# Substitutions in a minibinder against tryptophan 7-halogenase

The target was tryptophan 7-halogenase from Candidatus Poseidoniales, possibly a single domain of it.

Target sequence: MRIAIIGGNLNALLLSHMLLDNDDFEICIFEERAEIGFPIIGSGLLINHDQWFKLINSWIPNMTIKSNIFNDTGMVFHRGWLEKDLSHSFISRGGKIKVRTIVDILSHTSLSLQGAGGREISWEGDMVIDCSTSIVSSLIGILSTTQPSSGWQRSDHLWESWHSSDSSNLPENVVEMISSMSDNFENNTIDHAFKQSNKLCNSILKGNDKE

Starting binder sequence: SLEKLLEKTKETLEKARKNGTVEDLIMLWVFKLQLEHILEEGGPSPEEEEEIEKAIEEIEEELEKN

Backbone model:
């Protein structure tokens, strides 16, 4: 079964690994950015790790990024490197990723692809899954060297905190800003990405079993 | 008790929706989800419960100044 996934984000990578755990799917991810995981979009927070961390560990046996513990039940990741580690494992499992590729959906089984140089080609397969997301301006993530009033610390000692984009109370010593994919912070969490991907995976597997 | 702490967290969250910053809302929402999960799975250490309670009380005190 040949599957195209649009977007090279956390949802897409989690879904791909869940699918590969269940069957020999042929999966290709198409991503507009030049590189998986960068620039960072979304939070590195996994609020309740005991449900999802064993899956992460099963997919990335030699994880290059350390997580930091948050309140005994949570973990803090570098989200960009988590996505990159997942992408490397996905490729080692036979998956394909095409970066710098703009996609137009033609049907539930076909795409128009445009890569570098403007050349347009078609893709046909068994299923097209749209995991693409938009960036919103209402929330921003901040990485700082100084502890903010509310936030969580990564294993590299940087503090992640999230703010209204019009906040006058941003942390001192900002190193980087992180884009939000939703007006609701919950939708930026790793937990949310897992929940969405798990639901979608179960739906796909249920349809496939009817064959 | 964890049930009492969860109820206090929900009450504080409602206050923060009216008078709080987005930052306070995010932290309270995180604590609510952690407490709900702990109650389903069988409860935390006393140290973890005390840390969450202290953090909620600090947020409540800030909200009362407004």
């Amino acid at each position: 079964m040949r599957i195209a996934i649009i977007g090279g984000n956390l949802n897409a990578l989690l879904l791909s690994h869940m699918l590969l755990d269940n069957d020999d799917f042929e999966i290709c991810i198409f991503e507009e950015r030049a590189e998986i995981g960068f620039p960072i979009i979304g939070s590195g927070l996994l609020i309740n790790h005991d449900q999802w961390f064993k899956l992460i560990n099963s997919w990335i046996p030699n994880m290059t990024i350390k997580s930091n513990i948050f309140n005994d039940t949570g973990m803090v990741f570098h989200r960009g490197w988590l996505e990159k580690d997942l992408s490397h494992s996905f490729i080692s499992r036979g998956g394909k990723i095409k970066v710098r590729t703009i996609v137009d959906i033609l049907s539930h089984t076909s795409l128009s692809l445009q890569g570098a140089g403007g050349r347009e080609i078609s893709w046909e397969g068994d299923m097209v899954i749209d995991c693409s997301t938009s960036i919103v301006s209402s929330l921003i993530g901040i990485l700082s060297t100084t502890q903010p009033s509310s936030g969580w610390q990564r294993s590299d000692h940087l503090w992640e905190s999230w703010h209204s984009s019009d906040s006058s109370n941003l942390p001192e010593n900002v190193v980087e800003m992180i884009s939000s994919m939703s007006d609701n912070f919950e939708n930026n969490t790793i937990d949310h990405a897992f929940k969405q991907s798990n639901k979608l995976c179960n739906s796909i597997l249920k349809g496939n079993d009817k064959e | 008790s964890l049930e009492k702490l969860l109820e206090k967290t929900k009450e504080t969250l409602e206050k923060a929706r009216k008078n709080g910053t987005v930052e306070d809302l995010i932290m309270l929402w995180v604590f609510k989800l952690q407490l709900e999960h702990i109650l389903e799975e069988g409860g935390p250490s006393p140290e973890e419960e005390e840390e969450i309670e202290k953090a909620i009380e600090e947020i409540e005190e800030e909200l009362e100044k407004n």

All structures and outcomes below were predicted by computation, and none was verified experimentally.

## 1. Glutamate 23 to threonine

Changing glutamate 23 to threonine, in the binder's second helix, left predicted binding essentially unchanged. Neither the mutant nor the starting design docked convincingly, so no contacts could be compared. The starting design remained the template.

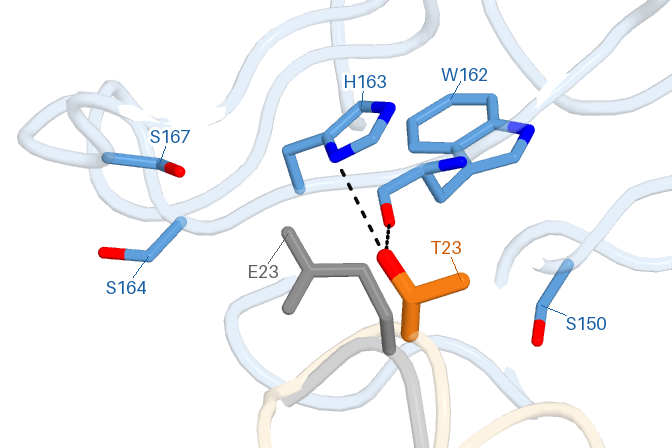
Glutamate 23 to threonine near target Ser150, Trp162 and His163, with the old side chain gray, the new one orange and target residues blue. Only one of the repeated predictions is pictured each time, with dashes for its possible hydrogen bonds; the text counts only contacts that most of the models share.

## 2. Valine 30 to asparagine

Substituting valine 30 to asparagine gave a poorer predicted binder. A polar amide replaced a small hydrophobic group on helix 2, but both poses were too uncertain to explain the decline.

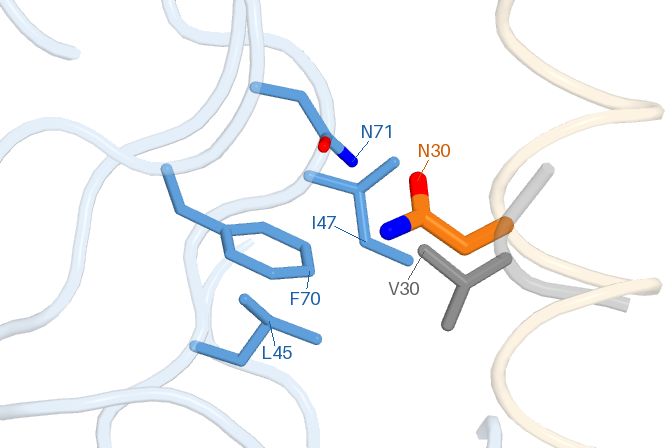
Valine 30 to asparagine, with target Leu45, Ile47, Phe70 and Asn71.

## 3. Tryptophan 29 to asparagine

The tryptophan 29 to asparagine mutant was a poorer predicted binder. Helix 2 lost a large aromatic surface, although without a reliable pose no particular contact could be blamed.

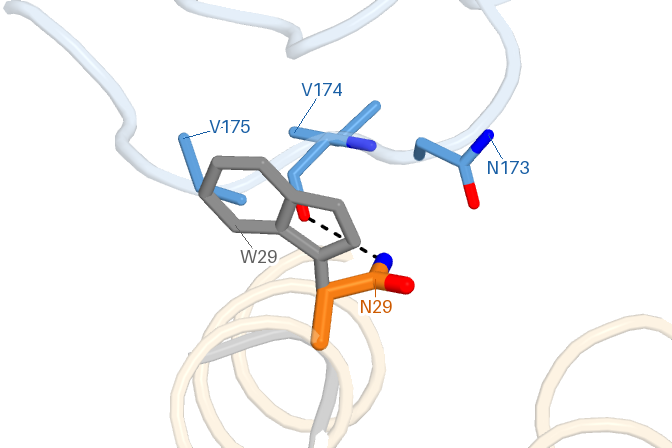
Tryptophan 29 to asparagine near target Asn173, Val174 and Val175, with the old binder laid onto the new pose.

## 4. Valine 30 to tryptophan

A poorer predicted binder resulted from changing valine 30 to tryptophan. Docking was again uncertain. Since both a polar and a bulky replacement had fared worse, this position may prefer a compact hydrophobic residue.

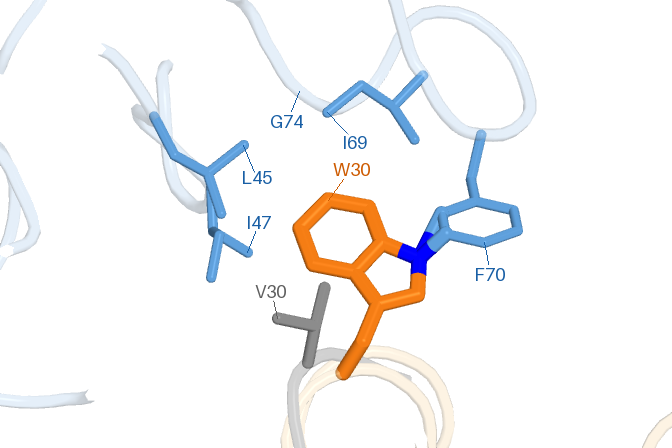
Valine 30 to tryptophan, with target Leu45, Ile47, Ile69 and Phe70.

## 5. Glutamate 48 to arginine

Changing glutamate 48 to arginine, in helix 3, produced a far better predicted binder. The complex now adopted a well-defined pose, with Arg48 resting against Asp72 in a target loop. Reversing the charge plausibly replaced repulsion from that aspartate with attraction. This mutant became the template.

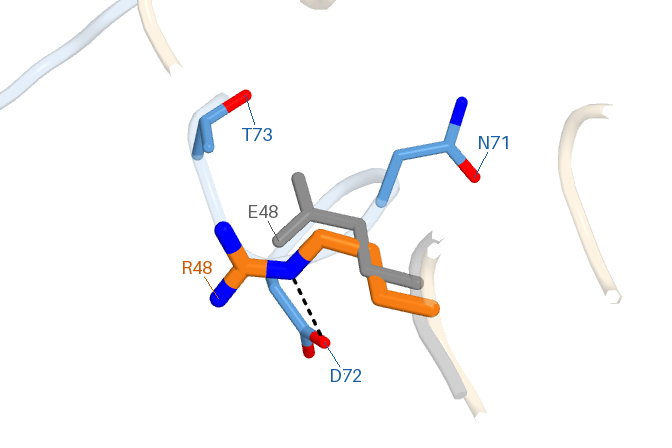
Glutamate 48 to arginine, with target Asn71, Asp72 and Thr73.

## 6. Glutamine 34 to lysine

The substitution of glutamine 34 to lysine made a far poorer predicted binder. From helix 2, Gln34 had hydrogen-bonded to the target's Ile47 backbone, Asn71 and Thr73, while lying against Ile47 and Phe70. With lysine, the pose became uncertain. An amide both donates and accepts hydrogen bonds, whereas the lysine side chain only donates, so it probably could not sustain this network.

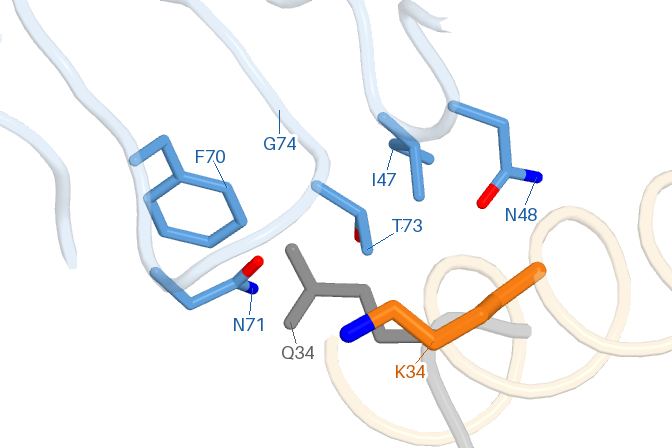
Glutamine 34 to lysine, with target Ile47, Phe70, Asn71 and Thr73.

## 7. Glutamate 41 to tyrosine

Predicted binding hardly moved on changing glutamate 41 to tyrosine. This helix 2 glutamate had only grazed target Asp50, and tyrosine found no consistent partner, suggesting a peripheral position. The template was retained.

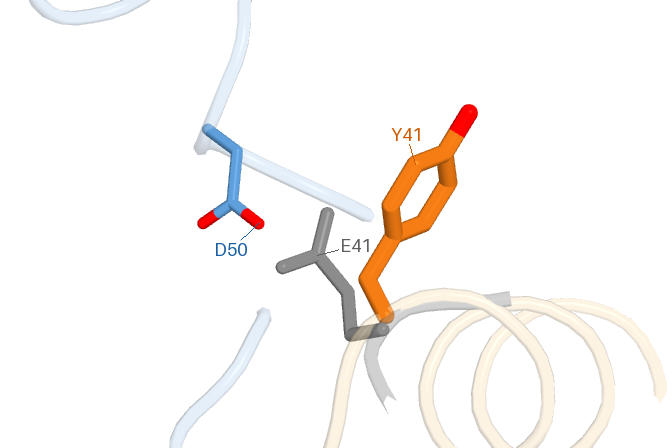
Glutamate 41 to tyrosine, with target Asp50.

## 8. Arginine 48 to lysine

Changing arginine 48 to lysine yielded a better predicted binder. Lysine kept the positive charge beside target Asp72 and also touched Asn71. Elsewhere, binder Gln34 gained packing against Asn71, while Val30 lost contact with target Phe70. The slimmer side chain may have fitted this loop more comfortably. Lys48 was carried into the template.

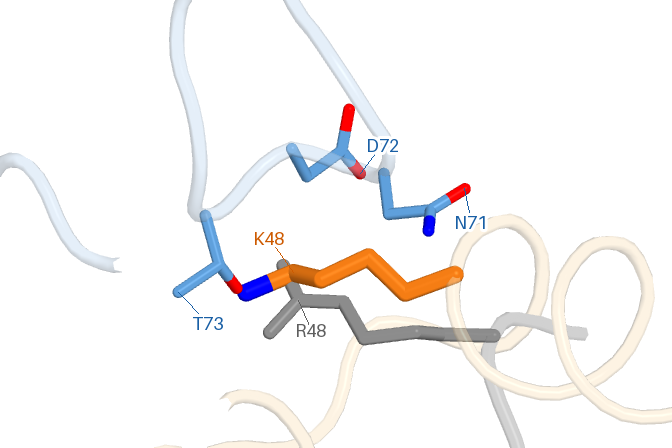
Arginine 48 to lysine, with target Asn71, Asp72 and Thr73.

## 9. Tryptophan 29 to phenylalanine

With tryptophan 29 to phenylalanine, the design became a poorer predicted binder. Trp29 had spanned target Ile47, Phe185 and Glu186, but phenylalanine reached only Glu186. The smaller ring apparently could not bridge the hydrophobic surface between the target's loop and helix.

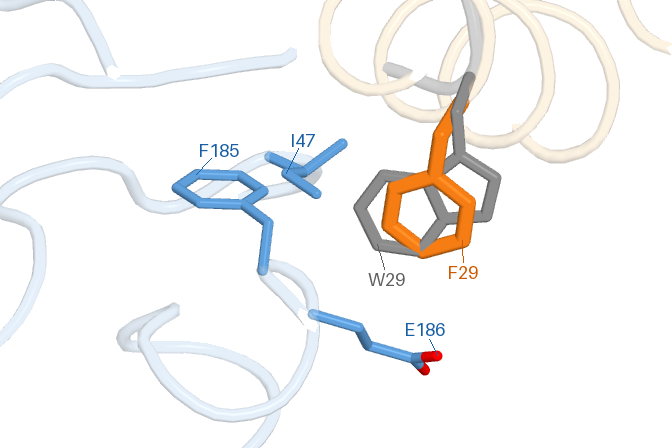
Tryptophan 29 to phenylalanine, with target Ile47, Phe185 and Glu186.

## 10. Glutamate 23 to aspartate

Shortening glutamate 23 to aspartate gave a far poorer predicted binder. Glu23 had lain against target His163 and hydrogen-bonded to it and to Ser167, whereas the mutant had no reliable pose. Because the charge was conserved, the likely problem was reach. The earlier neutral result with threonine had come from a template with no settled pose to lose.

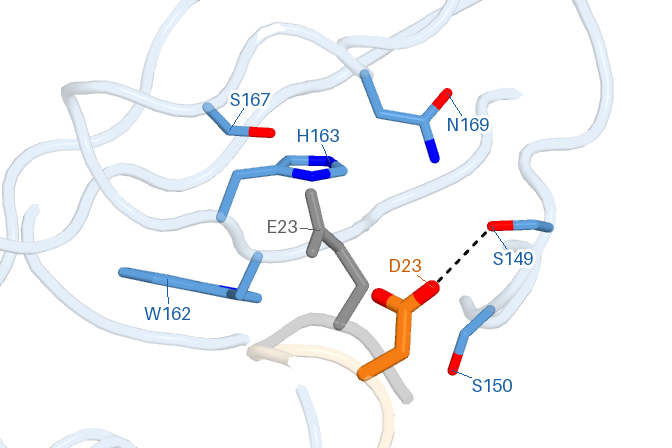
Glutamate 23 to aspartate, with target Ser150, His163 and Ser167.

## 11. Aspartate 24 to alanine

The aspartate 24 to alanine mutant was neither a better nor a poorer predicted binder. A hydrogen bond from helix 2 to target Ser150 gave way to a glancing contact. That bond evidently added little, perhaps because water could substitute for it. The template kept Asp24.

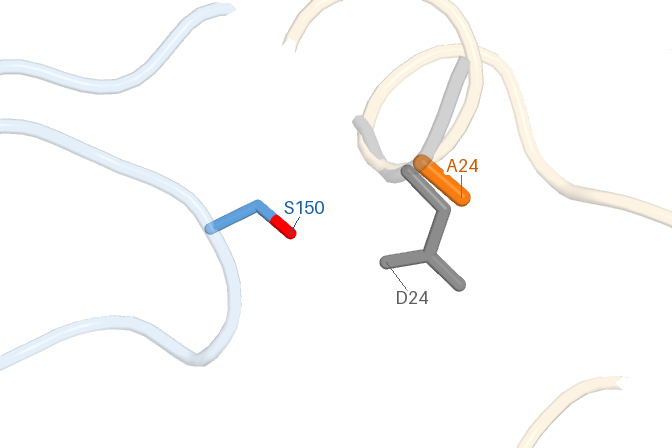
Aspartate 24 to alanine, with target Ser150.

## 12. Glutamate 51 to threonine

Changing glutamate 51 to threonine, in helix 3, made no appreciable difference to predicted binding. Both residues merely brushed target Asn71. Binder Gln34 gained a hydrogen bond to target Thr73, while binder His37 and Lys48 lost packing against Thr73 and Asn71, respectively. These shifts may have offset one another, and the substitution was not kept.

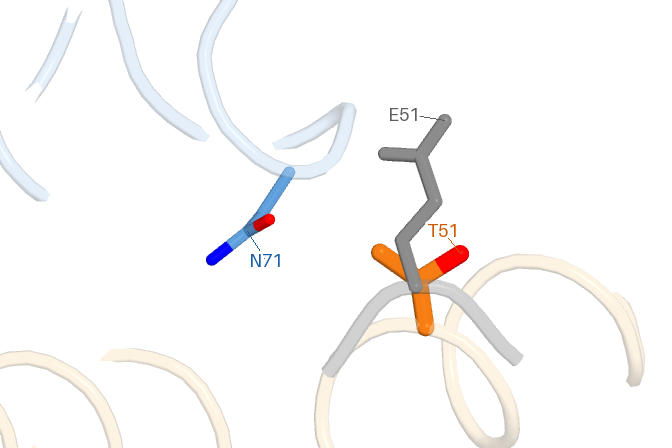
Glutamate 51 to threonine, with target Asn71.

## 13. Leucine 33 to glutamate and histidine 37 to tyrosine

Together, leucine 33 to glutamate and histidine 37 to tyrosine gave a far better predicted binder. On helix 2, Glu33 preserved leucine's packing against target Ile47 and its backbone hydrogen bond to Asn48. Tyr37 still lay against target Asn48 and Asp50, but lacked histidine's hydrogen bond to Asp50 and contact with Thr73.

The gains appeared near the binder's N terminus: the Ser1 backbone hydrogen-bonded to target Asp72, Leu5 packed against target Asn71, and Lys8 hydrogen-bonded to that asparagine. Meanwhile, binder Val22, Glu23 and Gln34 lost a contact with target Ser164, a hydrogen bond to Ser167 and packing against Asn71, respectively. The binder may have shifted to engage helix 1, but neither substitution could be credited alone. Both entered the template.

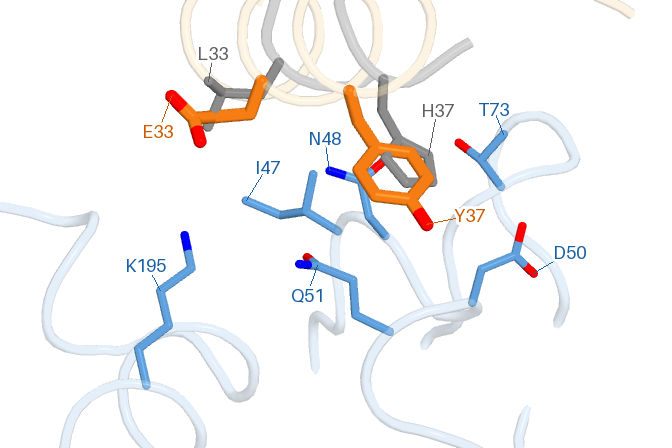
Leucine 33 to glutamate and histidine 37 to tyrosine, with target Ile47, Asn48, Asp50 and Thr73.

## 14. Tryptophan 29 to phenylalanine

In this template, tryptophan 29 to phenylalanine produced a far poorer predicted binder. Phenylalanine retained target Ile47, Phe185 and Glu186 but missed Thr189, which tryptophan had reached. Binder Ser1, Leu5 and Lys8 also lost their contacts with the Asn71–Asp72 loop. Renewed contacts from binder Val22, Glu23 and Val30 to target Ser164, Ser167 and Phe70 did not compensate. The larger ring probably helped to hold the binder's orientation.

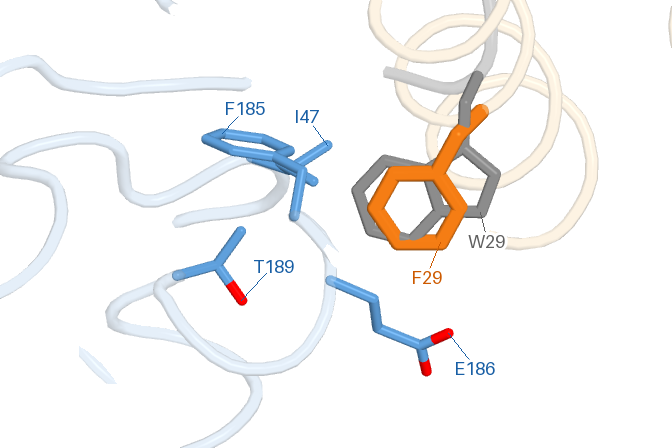
Tryptophan 29 to phenylalanine, with target Ile47, Phe185, Glu186 and Thr189.

## 15. Tyrosine 37 to asparagine

Changing tyrosine 37 to asparagine gave a comparable predicted binder. Asparagine stayed against target Asn48 but no longer reached Asp50, so neither that contact nor the aromatic ring appeared essential. The template kept Tyr37.

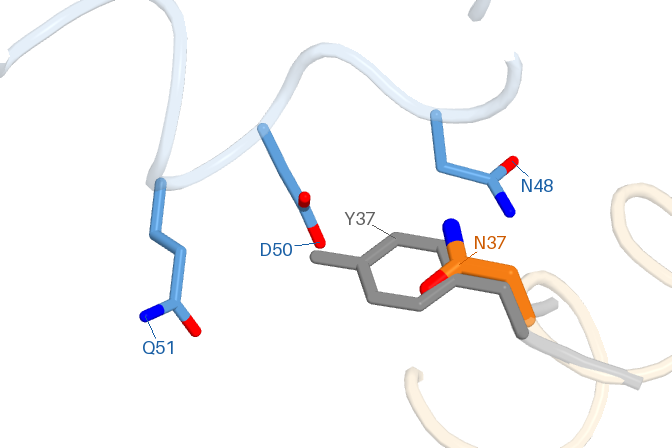
Tyrosine 37 to asparagine, with target Asn48, Asp50 and Gln51.

## 16. Phenylalanine 31 to leucine and glutamate 33 to arginine

Combining phenylalanine 31 to leucine with glutamate 33 to arginine left predicted binding about level. On helix 2, Leu31 gave up packing against target Phe70 and only skimmed Asn71. Arg33 still lay against target Ile47, without the backbone hydrogen bond to Asn48. Binder Val30 gained contacts with target Phe70 and Trp152, possibly compensating, while Lys8 lost its hydrogen bond to Asn71. The individual effects could not be separated, and neither substitution was retained.

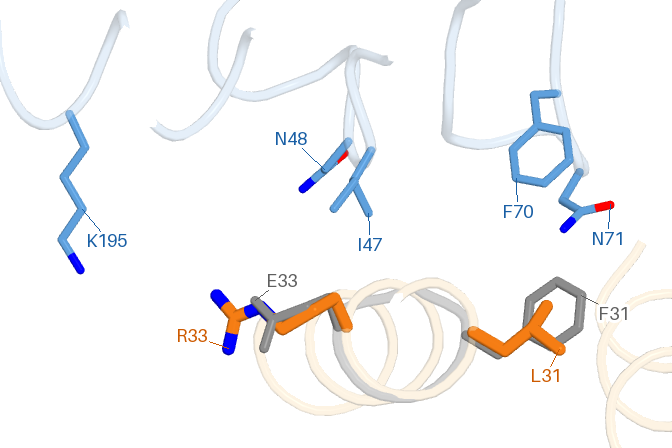
Phenylalanine 31 to leucine and glutamate 33 to arginine, with target Ile47, Asn48, Phe70 and Asn71.

## 17. Serine 1 to asparagine

The serine 1 to asparagine mutant was an equivalent predicted binder. Both terminal residues hydrogen-bonded to target Asp72 through their backbone, which probably made the side chain unimportant. The template was unchanged.

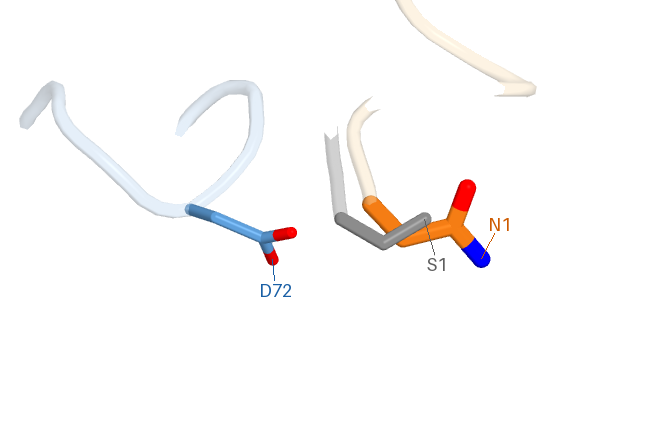
Serine 1 to asparagine, with target Asp72.

## Final design and preferences of the target

The best design was mutant 13, which differed from the start by Glu33, Tyr37 and Lys48. It was a far better predicted binder, with a confidently modelled interface.

Final sequence: SLEKLLEKTKETLEKARKNGTVEDLIMLWVFKEQLEYILEEGGPSPEKEEEIEKAIEEIEEELEKN

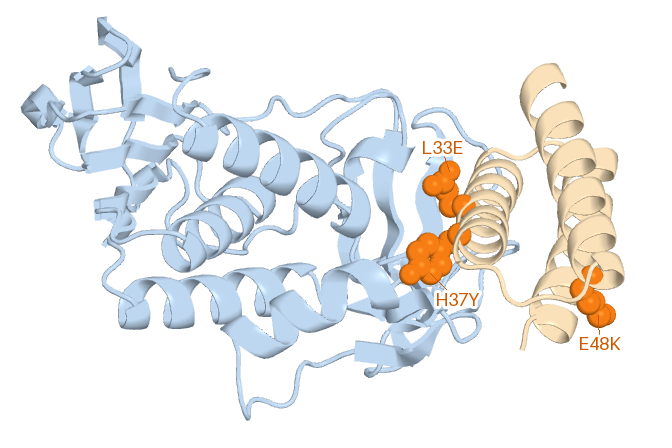
The final complex, with the target pale blue, the binder pale orange and side chains differing from the start as orange spheres.

The predictions favored a hydrophobic face on binder helix 2. Position 29 called for tryptophan, spanning target Ile47, Phe185, Glu186 and Thr189. Compact Val30 lay against target Leu45 and Ile47, although its replacements were tested only before a pose emerged. Binder Ile26 and Met27, never varied, covered target Trp152 and nearby aromatic residues.

Around this face, the predictions favored glutamine at binder position 34, bonding to the target's Ile47 backbone, Asn71 and Thr73, and glutamate at 23, long enough to reach target His163. Position 48 did best with a positive charge, preferably lysine, although it made no direct contact in the final model. Glu33 and Tyr37 helped as a pair and coincided with helix 1 engaging the target's Asn71–Asp72 loop, yet each could be replaced in the mutants tested. Binder positions 1, 24, 41 and 51 tolerated the substitutions tried.

The predictions argued against a smaller residue at 29, a polar or bulky one at 30, lysine at 34, aspartate at 23 and glutamate at 48.